Biochemist: The site on this archaeal BFN domain-containing protein mixes greasy side chains, exposed backbone and a cluster of aspartates. How can a 65-residue minibinder satisfy all three?

Structural biologist: We can explore that through replacements, comparing each candidate with the best design so far. All structures and binding effects here are predicted by a model, not measured in a laboratory.

Biochemist: The target sequence is: MNDHEDLMETPVPVRVKGVYIAESDESNPAPVVLLEDEKGRIVPIFVGLSEAISIHHALSGELAPRPMTHDLFISTLESLSASITNALIDDLDGGIYYARLTIKSDSKKNEIDARPSDCLALALRAKASIEVRERVVADASISKSDAEKLISIENYLQ

The starting binder is: QSLFDSDGNVSFAQFAQIMAANGGEPSMPAGIKIFKRLKPLPLSEVRRRVARIVRESRERYRRRR

What does Ser11Lys + Phe12Arg do to the binder?

Structural biologist: The calculation strongly disfavors it and finds no reliable pose. Ser11 has no steady contact, while Phe12 rests against the target's Ala30 and Phe46. Putting a charge on that nonpolar patch may be costly, but the two replacements cannot be separated.

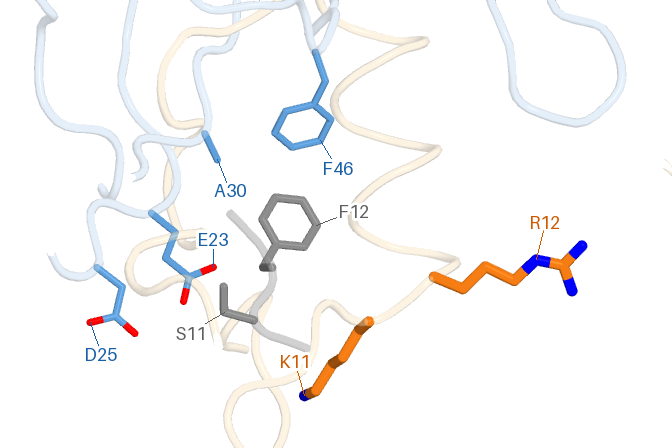
Ser11Lys + Phe12Arg overlaid on the earlier pose near target Asp25, Ala30 and Phe46, with old side chains gray, new ones orange and target residues blue. Dashes in these pictures mark polar contacts in a single prediction; the text goes by what most predictions agree on, which may be fewer bonds.

Biochemist: And Arg58Tyr?

Structural biologist: It comes out far behind in the prediction, with no dependable placement. Arg58, in the third helix, lies against target Tyr98 and hydrogen-bonds to it through its own backbone. A rigid ring may not fit where the flexible arginine does.

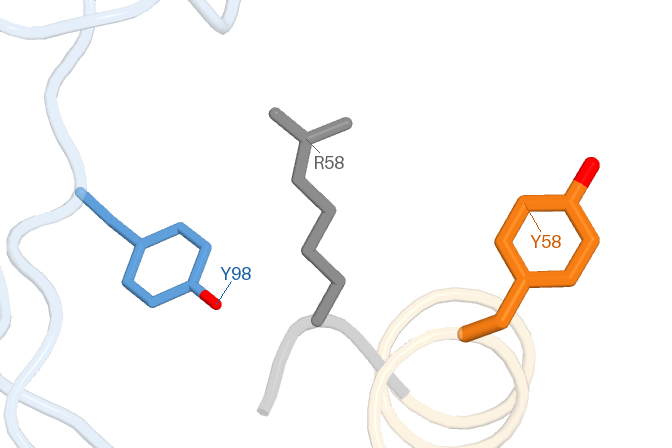
Arg58Tyr overlaid on the earlier pose beside target Tyr98.

Biochemist: How does Ser6Asp + Ile53Leu fare?

Structural biologist: It is favored by the calculation and becomes the best design so far. Ser6 has no steady partner, whereas Asp6 brushes target Ser24. In the third helix, Ile53 only grazes target Ile96, but leucine, branching farther from the backbone, settles against it. Binder Pro29 also gains contact with target Ile142. Either replacement could be responsible.

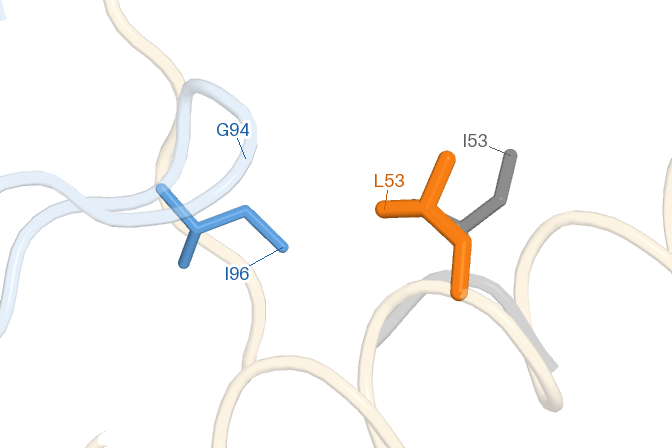
Ile53Leu near target Gly94 and Ile96.

Biochemist: What about Arg60Tyr?

Structural biologist: That is expected to hurt badly. Arg60, also in the third helix, forms a salt bridge with target Asp93. Tyrosine still touches the aspartate but cannot pair with its charge, and binder Arg64 loses its bridge to Asp93 too. This acidic spot seems to want positive partners.

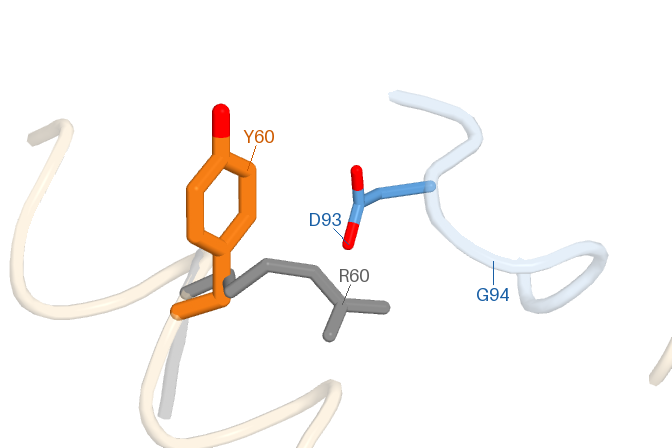
Arg60Tyr beside target Asp93 and Gly94.

Biochemist: And Asp6Ser + Ile34Glu?

Structural biologist: The pair falls far behind in the prediction, and no convincing pose emerges. Asp6 and Ile34 only skim target Ser24 and Gly94, respectively, so the contacts explain little. The starting binder docks with serine at 6, which casts suspicion on glutamate unsettling the second helix, though that is an inference.

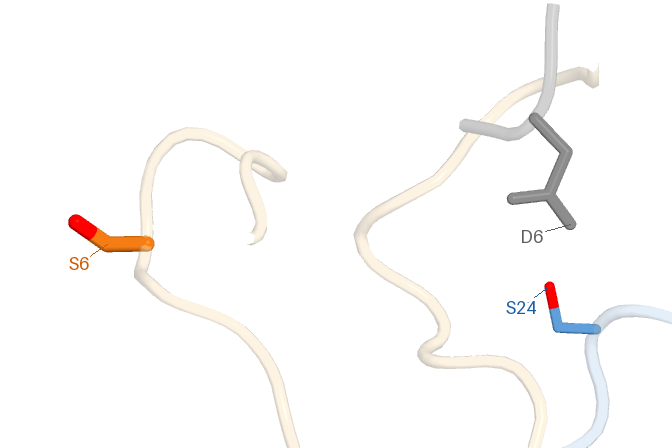
Asp6Ser overlaid on the earlier pose near target Ser24.

Biochemist: What happens with Pro26Ile?

Structural biologist: It comes out ahead in the prediction and is carried forward as the best design so far. This loop residue keeps its backbone hydrogen bond and packing with target Phe46, and isoleucine also reaches target Gly95. A branched hydrophobic side chain plausibly suits this extended stretch. Binder Ala13 and Gln17 gain contacts with target Ala30 and Pro29, respectively, although binder Phe12 loses Ala30 and Leu53 no longer packs against target Ile96.

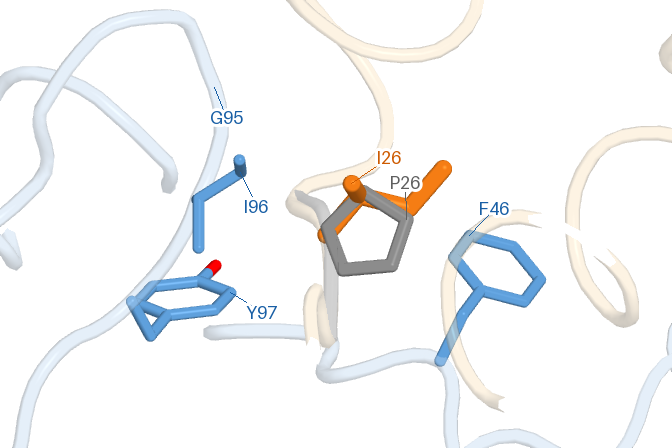
Pro26Ile among target Phe46, Gly95, Ile96 and Tyr97.

Biochemist: How about Ala13Ile + Met28Val?

Structural biologist: The calculation disfavors it heavily. Ala13, in the first helix, sits against target Asn28 and Ala30, with its backbone bonded to target Ser24. Isoleucine keeps only Ala30, and binder Asp6 loses its own hydrogen bond to Ser24. Val28 retains methionine's partners. Crowding at 13 is plausible, but valine is also a poor helix former and could share the blame.

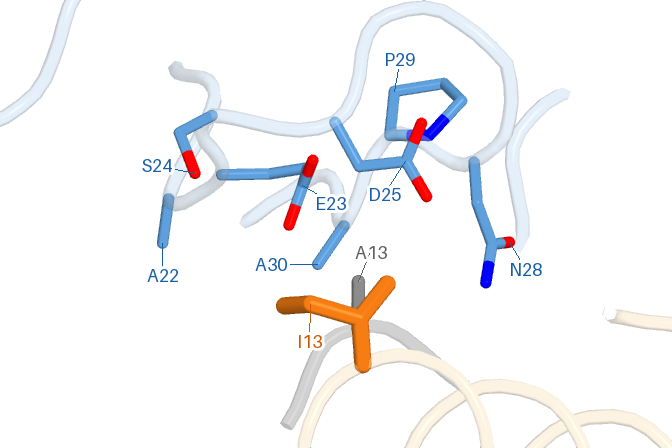
Ala13Ile near target Ser24, Asn28 and Ala30.

Biochemist: And Met28Leu?

Structural biologist: The prediction is essentially level, so methionine stays. Both side chains nestle from the second helix against the target's Pro44, Phe46 and Ile142. That hydrophobic patch apparently accepts either shape.

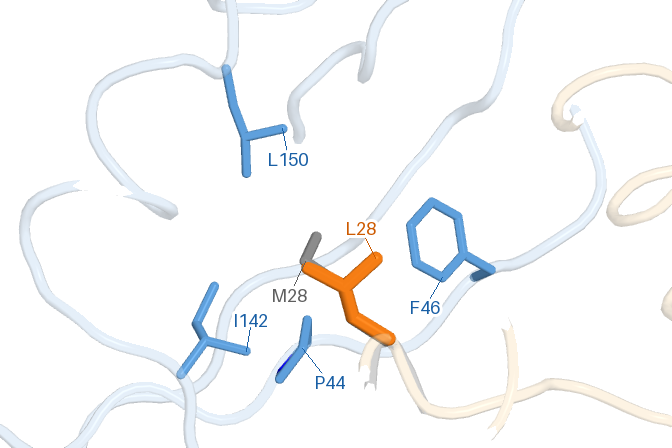
Met28Leu with target Pro44, Phe46, Ile142 and Leu150.

Biochemist: What does Gln17Ala do?

Structural biologist: It is expected neither to help nor to hurt, and is not kept. Gln17, in the first helix, hydrogen-bonds to the backbone of target Pro29, while alanine has no steady contact. That bond seems to add little, perhaps because water can substitute.

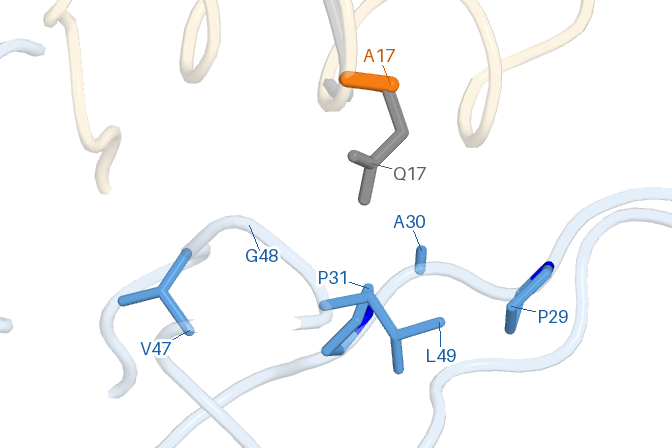
Gln17Ala near target Pro29, Ala30 and Pro31.

Biochemist: And Ala13Glu + Arg65Ala?

Structural biologist: This candidate comes out behind in the prediction. Glu13 hydrogen-bonds to target Ser24 and touches more of that loop than alanine does, but binder Asp6 loses its bond to the same serine. At the binder's C-terminus, Ala65 gives up arginine's salt bridge with target Asp113. Neither effect is isolated.

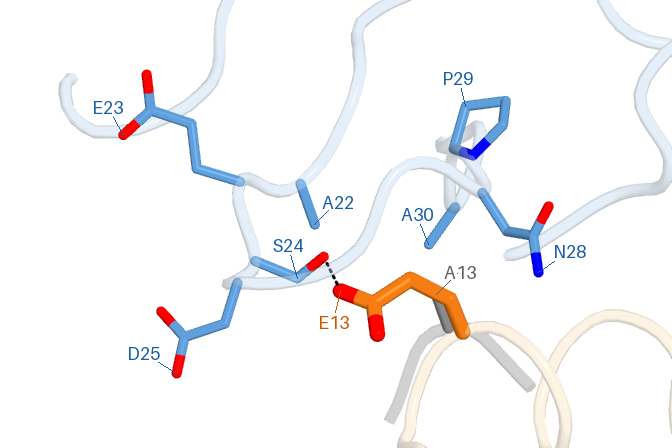
Ala13Glu near target Ser24, Asn28, Pro29 and Ala30.

Biochemist: What about Glu25Gln?

Structural biologist: The calculation shows no real preference, so glutamate remains. In this loop position, glutamine preserves the hydrogen bonds to target Ser117 and the backbone pairing with target Tyr97, while contact with target Arg115 lapses. Hydrogen bonding appears to matter more here than charge.

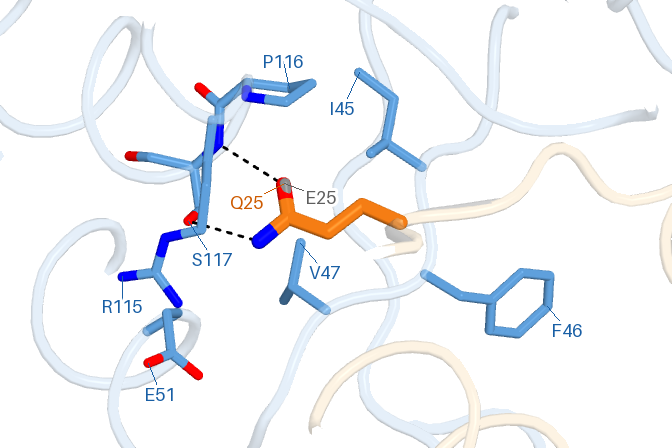
Glu25Gln near target Val47, Arg115 and Ser117.

Biochemist: How does Ile26Gln fare?

Structural biologist: It is strongly disfavored by the calculation. The backbone bond to target Phe46 survives, but the side chain leaves Phe46 and Gly95 for target Ile96, and the binder shifts, losing contacts near its N-terminus. Proline and isoleucine both cover the phenylalanine ring, a job that seems ill suited to a polar amide.

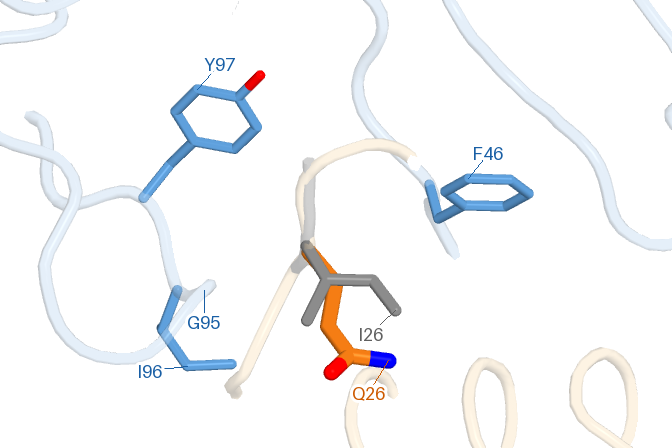
Ile26Gln among target Phe46, Gly95, Ile96 and Tyr97.

Biochemist: And Ala16Gly + Gln17Asp?

Structural biologist: Together they are expected to hurt a great deal. Ala16's light touch on target Phe46 disappears, as does Gln17's hydrogen bond. Since alanine at 17 loses that bond harmlessly, I suspect the new charge or a weakened first helix, as glycine and aspartate both form helices poorly.

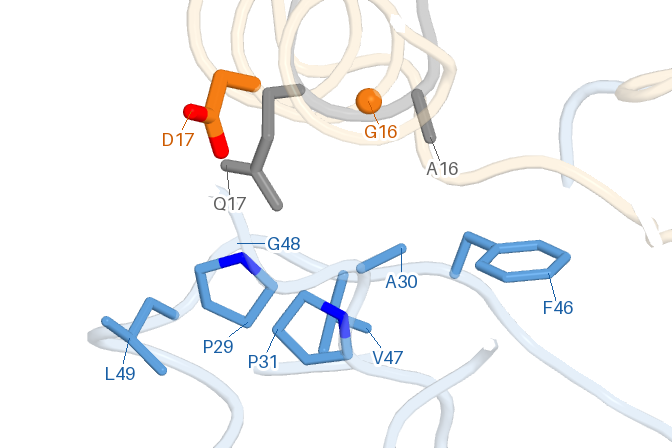
Ala16Gly + Gln17Asp near target Pro29, Phe46 and Val47.

Biochemist: What does Arg65Glu do?

Structural biologist: It comes out about even in the prediction and is not adopted. Arginine bridges to target Asp113 while sitting near the like charge of target Arg100. Glutamate reverses this, bridging to Arg100 beside Asp113. Either charge meets both attraction and repulsion, which may explain the tie.

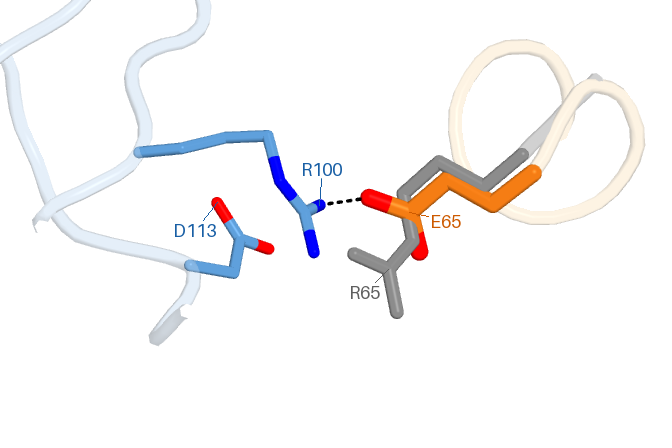
Arg65Glu beside target Arg100 and Asp113.

Biochemist: And Ser27Asn + Tyr61Trp?

Structural biologist: The calculation disfavors the pair. Asn27 keeps serine's loop contacts with target Leu92, Gly95 and Tyr97. Tryptophan, in the third helix, stays against target Asp91 and Tyr98 and reaches Asp113, but loses tyrosine's hydrogen bond to target Asp90. The missing hydroxyl is a plausible cause, though asparagine may contribute.

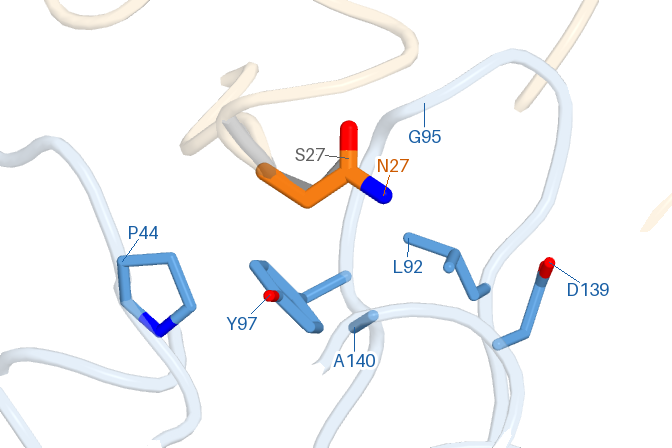
Ser27Asn near target Leu92, Gly95 and Tyr97.

Biochemist: How about Ile26Val?

Structural biologist: The predicted outcome hardly moves, so isoleucine stays. Valine makes the same contacts with target Phe46 and Gly95, although binder Ala13 loses its backbone bond to target Ser24. The smaller branched hydrophobe seems sufficient.

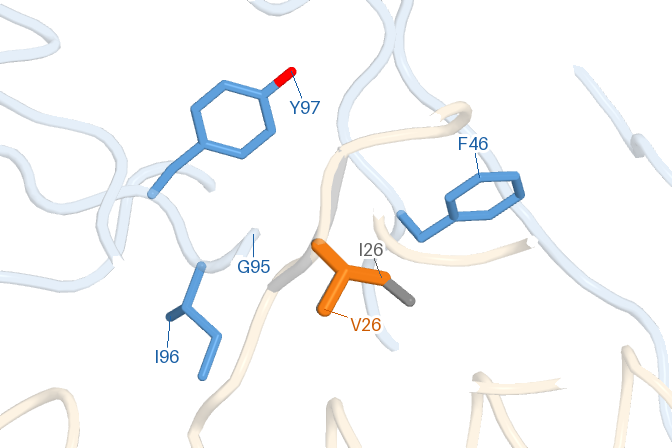
Ile26Val among target Phe46, Gly95, Ile96 and Tyr97.

Biochemist: Which design is best overall?

Structural biologist: The one carrying Ser6Asp + Pro26Ile + Ile53Leu, which comes out far ahead of the start, with a confidently predicted interface.

Its sequence is: QSLFDDDGNVSFAQFAQIMAANGGEISMPAGIKIFKRLKPLPLSEVRRRVARLVRESRERYRRRR

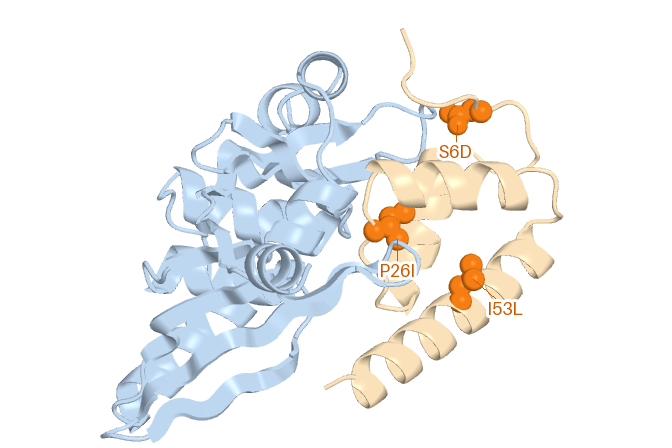
The final complex, with the target pale blue, the binder pale orange and side chains that differ from the start as orange spheres.

Biochemist: So what does this target want from a binder?

Structural biologist: The predictions favor a loop at binder positions 25 to 27 that pairs its backbone with target Tyr97, Phe46 and Gly95. They favor glutamate or glutamine at 25 to hydrogen-bond with target Ser117, isoleucine or valine at 26, and methionine or leucine at 28 against the Phe46 patch. Along the third helix, they favor Arg58 against target Tyr98 and Arg60 paired with target Asp93.

With less certainty, because the replacements come in pairs, they support Asp6, Phe12, a small residue at 13, Leu53 and Tyr61. Position 17 tolerates alanine, and 65 takes either charge. The predictions argue against glutamine at 26, tyrosine at 58 or 60 and, more tentatively, new charges at 12 or 34 and poor helix formers at 16 and 17.